# Nanobody variants against a Bacteroidota cyclophilin-like protein

The target was a cyclophilin-like domain-containing protein from Bacteroidota, possibly a single domain of it.

Target sequence: MKIRIKGNSVRLRLTKSDVQALRETGNVSESTVISPGNIFTYILQKNTEAPRMYCSFSEGKMTVHLPHDKLCTLIYTEEIGVQDYAENGQEGGLFLLVEKDLKCLDTTSEDQSDMFDNPKTSC

Starting nanobody: QWQLVESGGGLVQAGGSLRLSCTASGFTVSKYVMGWYRQTAGNEREWVAFIEESGTTVYADSVKGRFTISRDNAKNTVYLQMNSLKPEDTAVYYCAAIDLKTFKISWGQGTPVTVSS

In silico complex, binder last:
Amino acid sequence: MKIRIKGNSVRLRLTKSDVQALRETGNVSESTVISPGNIFTYILQKNTEAPRMYCSFSEGKMTVHLPHDKLCTLIYTEEIGVQDYAENGQEGGLFLLVEKDLKCLDTTSEDQSDMFDNPKTSC
Amino acid sequence: QWQLVESGGGLVQAGGSLRLSCTASGFTVSKYVMGWYRQTAGNEREWVAFIEESGTTVYADSVKGRFTISRDNAKNTVYLQMNSLKPEDTAVYYCAAIDLKTFKISWGQGTPVTVSS
């Protein structure tokens, strides 16, 4: 699972294996040791009680919560991704995007074997 | 090889009921996520209901409490019971099988449903 943070925007990109883990266990997690003793963890979590997508952050853990309908759209349909805006105290809120990690035919430096097929012939 | 055949569509008055059937051949329905989608003219297909391999069911908000998806493994058939039908439910209804290894979707030919006011 890849993360991109830019301004008031969080994007998660899921491989096929990430989508399977989300379906089977209800979450996908990645951790990075930023410096000795300092771990950043980002989590995509199924949340059937949530009416909308939202993000929580505590103790070095960022969790993006997926409502059940958004989860089902992502897993069971051809939609590339699901999105929402969450309250964060800023104008316009926090943009949240969860999408399938699409193969790029022009890129040769990355292992793309677990990525989703791209309907475009080039990136 | 894989085939999905929908039936049970037709014309019905608002407030009425229909039961759609989807019979599969070439694979076992209990091994896949089975679902119903619908499409109105000029629009993309939208998902309606799914039944997972476990038997867990999921519904779109627009049909919750009115539609019920079910499965008969002995007949290799999936059903969509549609109650309290509205004119907004008018669409072509497609049965689908989702292979969760490849994330590819196999489609039926569709069965039209028209709900008259």

The site comprised helical target residues from K16 to R23 and from H68 to Y76, along with loop residues T77, E78, E79 and F116. Numbering is sequential along each chain and follows no antibody scheme. All structures and outcomes were computed rather than measured, so real binding may differ. Each mutant was compared with its parent, the best design up to that point.

## E53R

The E53R mutant showed greatly reduced predicted binding. In the parent, CDR2 residue E53 formed a salt bridge with target R23, whereas the mutant could not be placed reliably on the target. Arginine probably turned an attraction into a repulsion.

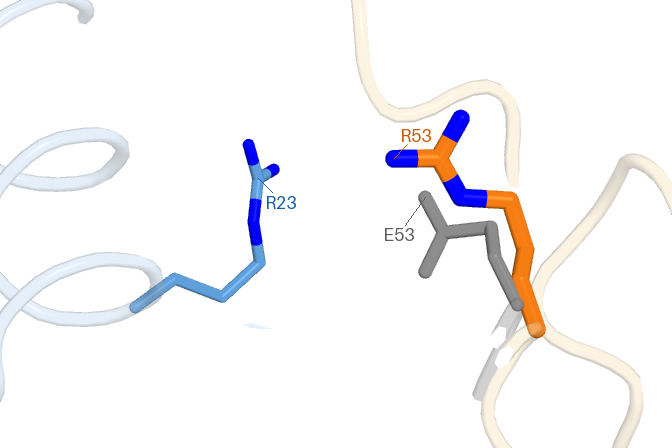
E53R near target R23, with the old side chain in gray, the new one in orange and the target in blue. The close-ups each come from a single predicted structure, whose polar contacts are dashed; some don't hold up in repeat predictions, and the text doesn't count them.

## F103Y

Mutant F103Y was predicted to be strongly affinity-lowering. CDR3 residue F103 nestled against target K16, V19, Q20 and F116, and tyrosine left no dependable binding geometry. Its only addition is a hydroxyl, which may have lacked room or a hydrogen-bond partner there.

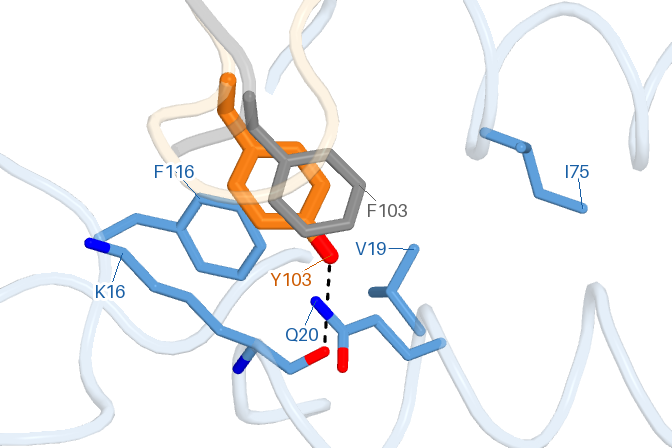
F103Y with target K16, V19, Q20, I75 and F116.

## I105Y

Introducing I105Y gave tighter predicted binding. CDR3 residue I105 lay against target T77 and E78. Tyrosine kept those contacts, reached target Y76 and hydrogen-bonded to the backbone of Y76 and T77, which probably explained the gain. Elsewhere, binder D61 met target D69, while binder I98 lost touch with Y76. The edit was carried forward.

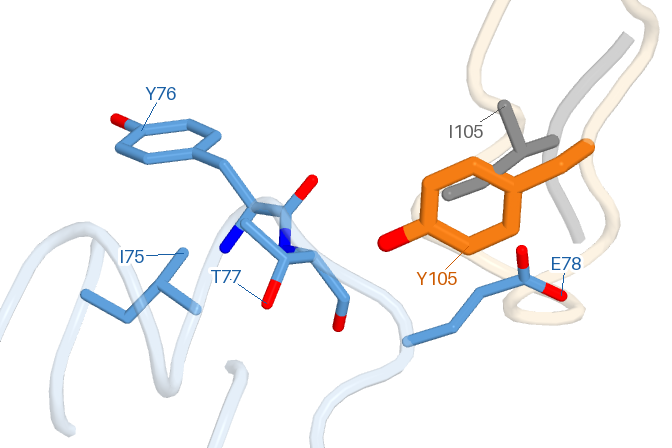
I105Y with target I75, Y76, T77 and E78.

## F103G

Against the new parent, F103G was computed to be far worse. Glycine removed the ring that had rested on target K16, V19, Q20 and F116, and no credible complex emerged. Both the lost nonpolar surface and a more flexible CDR3 could have contributed.

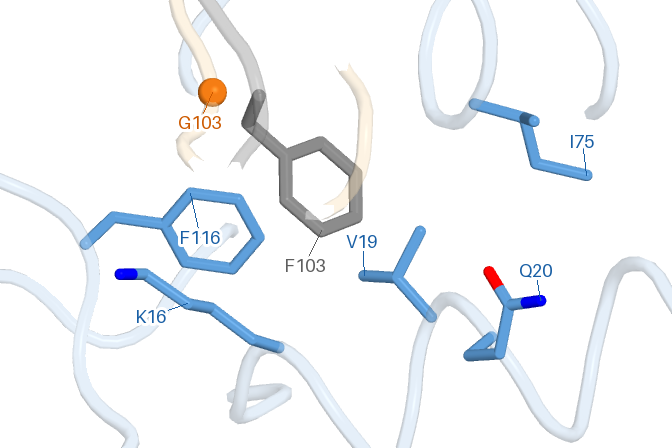
F103G with target K16, V19, Q20, I75 and F116.

## L100Q

Checked in silico, L100Q looked like a downgrade. CDR3 residue L100 leaned on target R23 and Y76, and its backbone hydrogen-bonded to target Q20. Glutamine kept the Q20 and R23 interactions and added a hydrogen bond to the target's I75 backbone, but lost Y76. The new bond apparently did not repay the lost nonpolar contact.

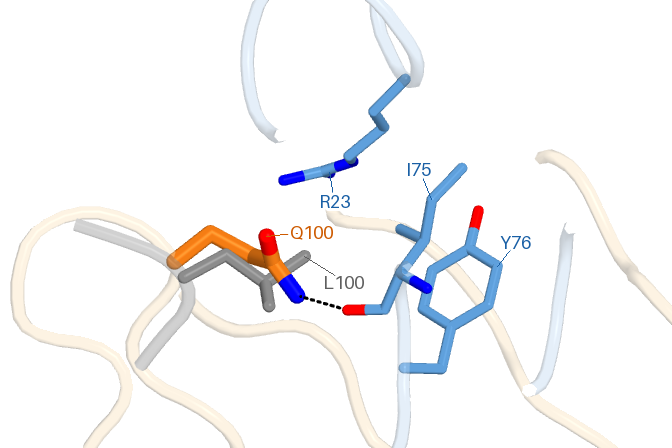
L100Q with target R23, I75 and Y76.

## L100N/K101Q

When L100N/K101Q was examined, predicted binding was sharply diminished. In the parent's CDR3, L100 engaged target Q20, R23 and Y76, while K101 only grazed Q20. The mutant's placement was uncertain. Replacing leucine with a polar residue seemed the likelier cause, although neither edit was tested alone.

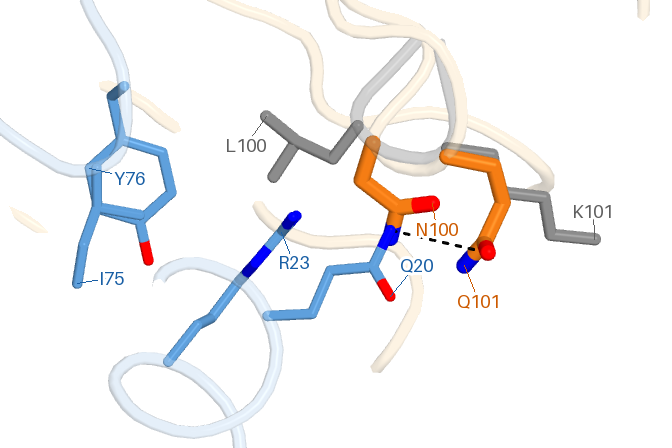
L100N/K101Q with target Q20, R23, I75 and Y76.

## L100R/F103Y

The L100R/F103Y mutant showed much weaker predicted binding. It had no reliable arrangement on the target. Arginine would have brought a positive charge to where leucine met target R23, but F103Y had already been very costly alone, so the arginine's share was unclear.

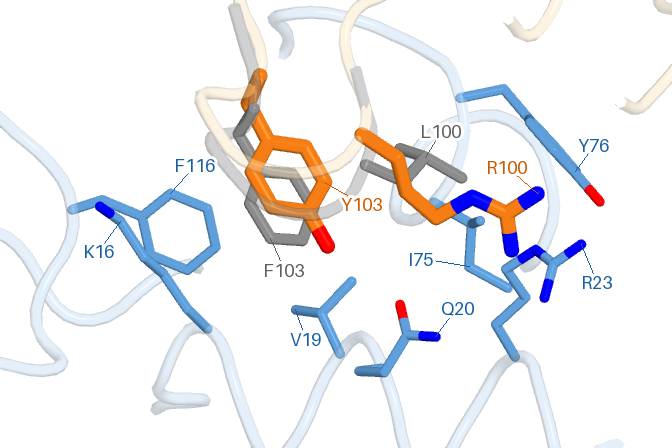
L100R/F103Y with target K16, V19, Q20, R23, I75, Y76 and F116.

## Y59A/F103S

Mutant Y59A/F103S was modelled as strongly affinity-lowering. CDR2 position 59 kept its hydrogen bond to target H68, which used the binder's backbone. S103 merely brushed target F116 and no longer reached K16, V19 or Q20. The bond from binder L100 to target Q20 also disappeared, as did a salt bridge from binder K104 to target D117. These losses pointed toward F103S without isolating it.

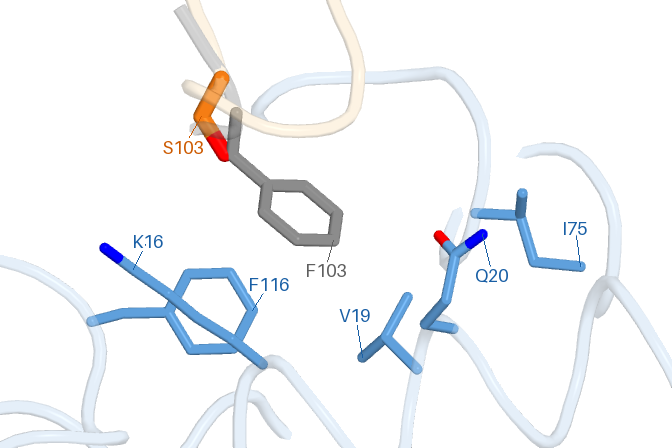
F103S with target K16, V19, Q20, I75 and F116.

## V58I

With V58I introduced, modelled binding became tighter. CDR2 residue V58 had touched target C72, and isoleucine contacted target Y76 instead. Its extra carbon plausibly added nonpolar cover to that aromatic ring. This mutant became the parent.

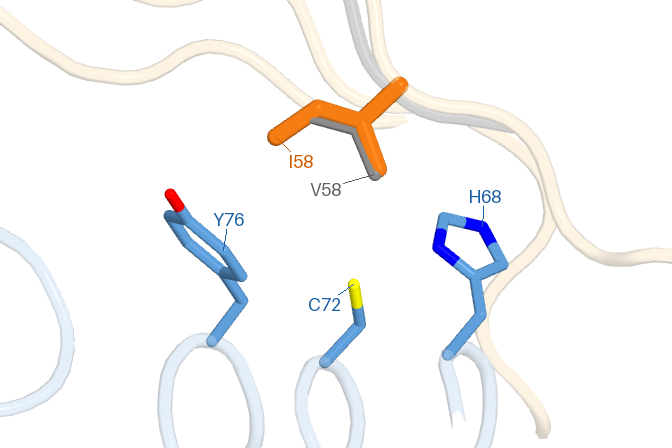
V58I with target H68, C72 and Y76.

## S54D

Relative to the parent, S54D was computed to be about equivalent. Neither serine nor aspartate at this CDR2 position made lasting contact with the target, which probably explained why the added charge mattered little. The parent kept serine.

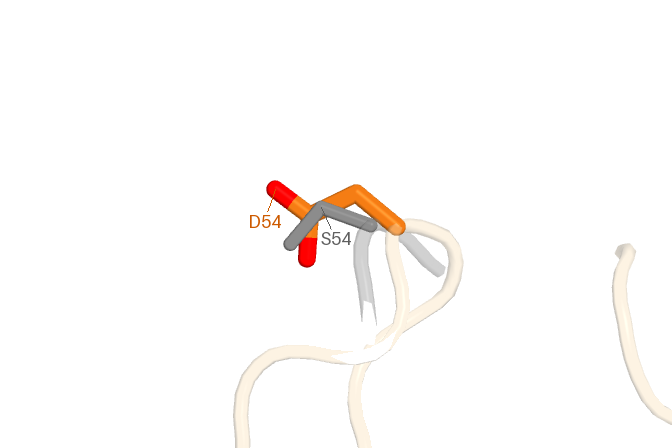
S54D, with no target residue close enough to be drawn.

## I58Y

In silico, I58Y looked like a step down. Tyrosine gave up isoleucine's contact with target Y76 and lay against H68 and C72. Binder W47 gained contact with target H68, and binder I98 with Y76, yet these did not compensate. A compact aliphatic side chain seemed to fit better, though the contacts did not fully explain the result.

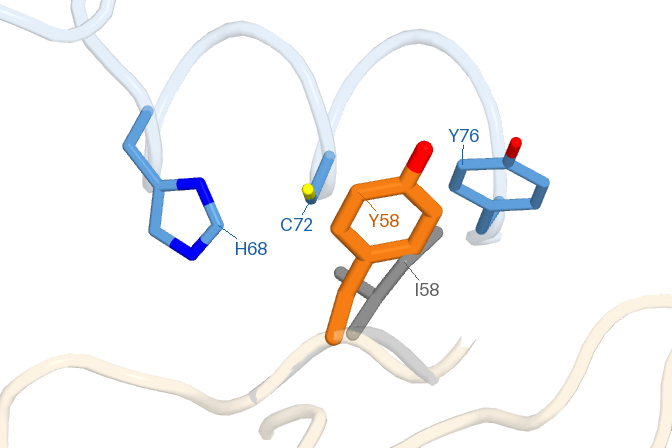
I58Y with target H68, C72 and Y76.

## E52R/F103Y

With E52R/F103Y, predicted binding was severely diminished. CDR2 residue E52 had formed a salt bridge with target R23 and a hydrogen bond with target Y76, and the mutant yielded no trustworthy complex. Repulsion from R23 was plausible, but could not be separated from the cost of F103Y.

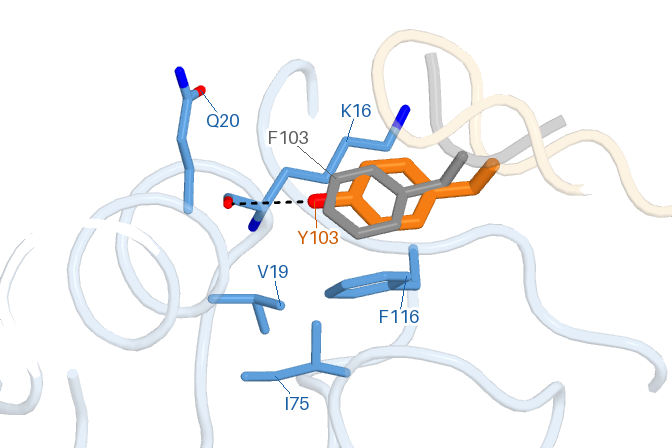
F103Y with target K16, V19, Q20, I75 and F116.

## E53F/F103L

The E53F/F103L mutant showed a large drop in predicted binding. Its position on the target was unresolved. One edit removed the charge that paired with target R23, and the other removed the ring beside target V19 and F116. Either or both could have been responsible.

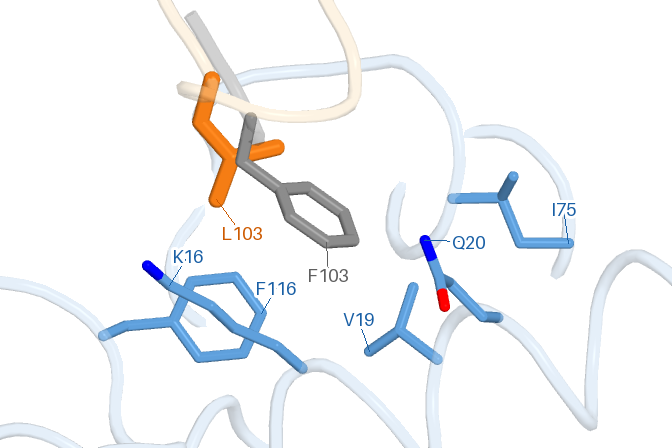
F103L with target K16, V19, Q20, I75 and F116.

## F50I/L100F

Mutant F50I/L100F was predicted to be affinity-enhancing. CDR2 position 50 stayed against target Y76. F100 preserved leucine's interactions with target Q20, R23 and Y76 and extended to I75. Binder W47 also gained target H68, and binder I98 regained Y76. Shifting bulk between the edited positions may have improved the fit around Y76, but neither edit could be credited alone. Both were carried forward.

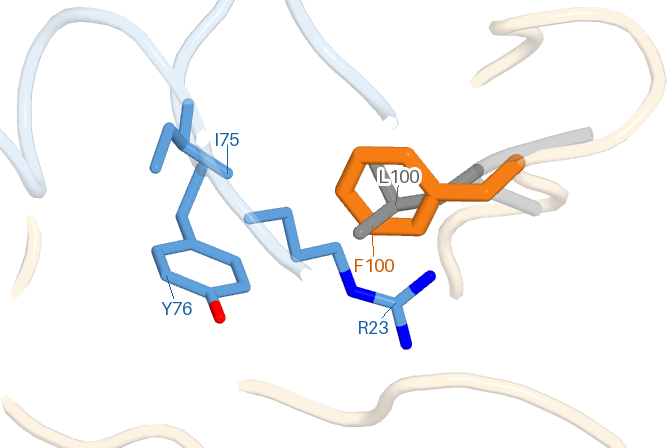
L100F with target R23, I75 and Y76.

## V33D

Introducing V33D gave far looser predicted binding. CDR1 residue V33 sat against target Y76. Aspartate kept that contact and even formed a salt bridge with target R23. The cost of stripping water from a carboxylate beside the ring, perhaps with repulsion from binder E52 and E53, probably outweighed the new pairing.

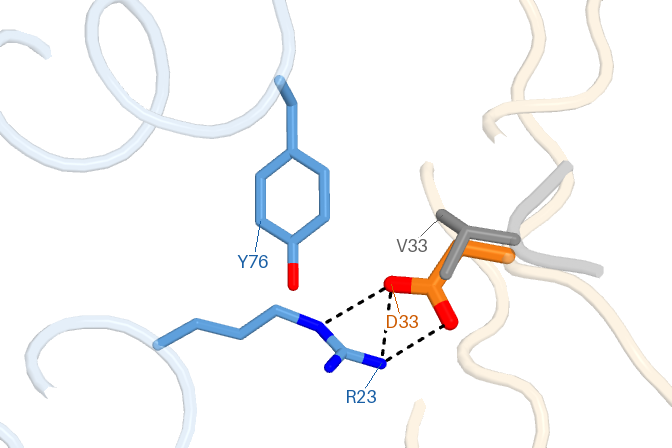
V33D with target R23 and Y76.

## E52D/F103L

Compared with the parent, E52D/F103L was computed to be far worse. The shorter D52 lost the salt bridge to target R23 and the hydrogen bond to target Y76, leaving only a glancing contact with R23. L103 retained target K16 and F116 but lost V19 and Q20. Reach therefore seemed to matter even when charge and hydrophobicity were preserved, though the edits were not separated.

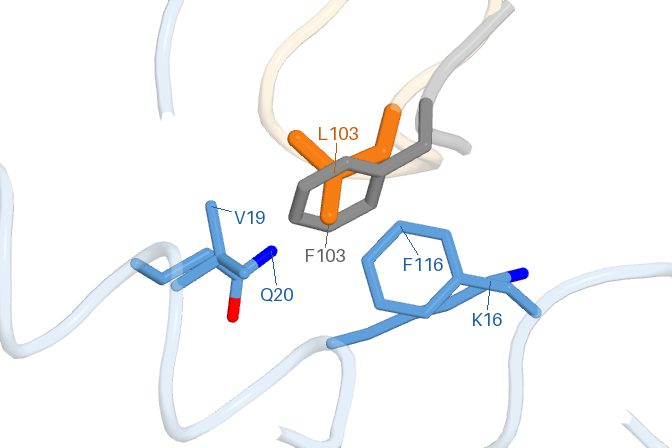
F103L with target K16, V19, Q20 and F116.

## F50I/V58I/L100F/I105Y

The best design of the series carried F50I/V58I/L100F/I105Y. It was predicted to bind far better than the start, and its interface was modelled with confidence.

Final nanobody: QWQLVESGGGLVQAGGSLRLSCTASGFTVSKYVMGWYRQTAGNEREWVAIIEESGTTIYADSVKGRFTISRDNAKNTVYLQMNSLKPEDTAVYYCAAIDFKTFKYSWGQGTPVTVSS

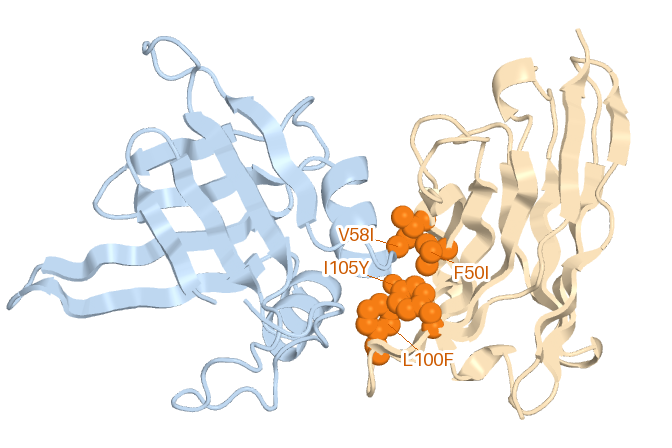
The final complex, with the target in pale blue, the binder in pale orange and side chains that differ from the start as orange spheres.

## What the predictions favored

The predictions favored a largely nonpolar surround for target Y76, supplied by binder V33, I50, I58, I98, F100 and Y105. Isoleucine was preferred to valine or tyrosine at 58, and I50 and F100 were favored as a pair. At 105, tyrosine combined ring contact with hydrogen bonds to the target backbone. The binder's framework also took part, although it was never varied: Y37 bonded to the backbone of target Y76, W107 bonded to target E78, and W47 covered target H68, D69, C72 and T77.

On the other side of the site, the models favored phenylalanine at binder 103, against target K16, V19, Q20 and F116, and glutamates at binder 52 and 53, within reach of target R23. Every mutant that altered one of these binder residues fared far worse, though 52 was only changed together with 103.

The predictions argued against replacing binder F103, placing positive charge near target R23, or putting aspartate at binder 33 or a polar residue at 100. A new hydrogen bond or salt bridge was not enough when it came at the expense of a nonpolar side chain beside target Y76.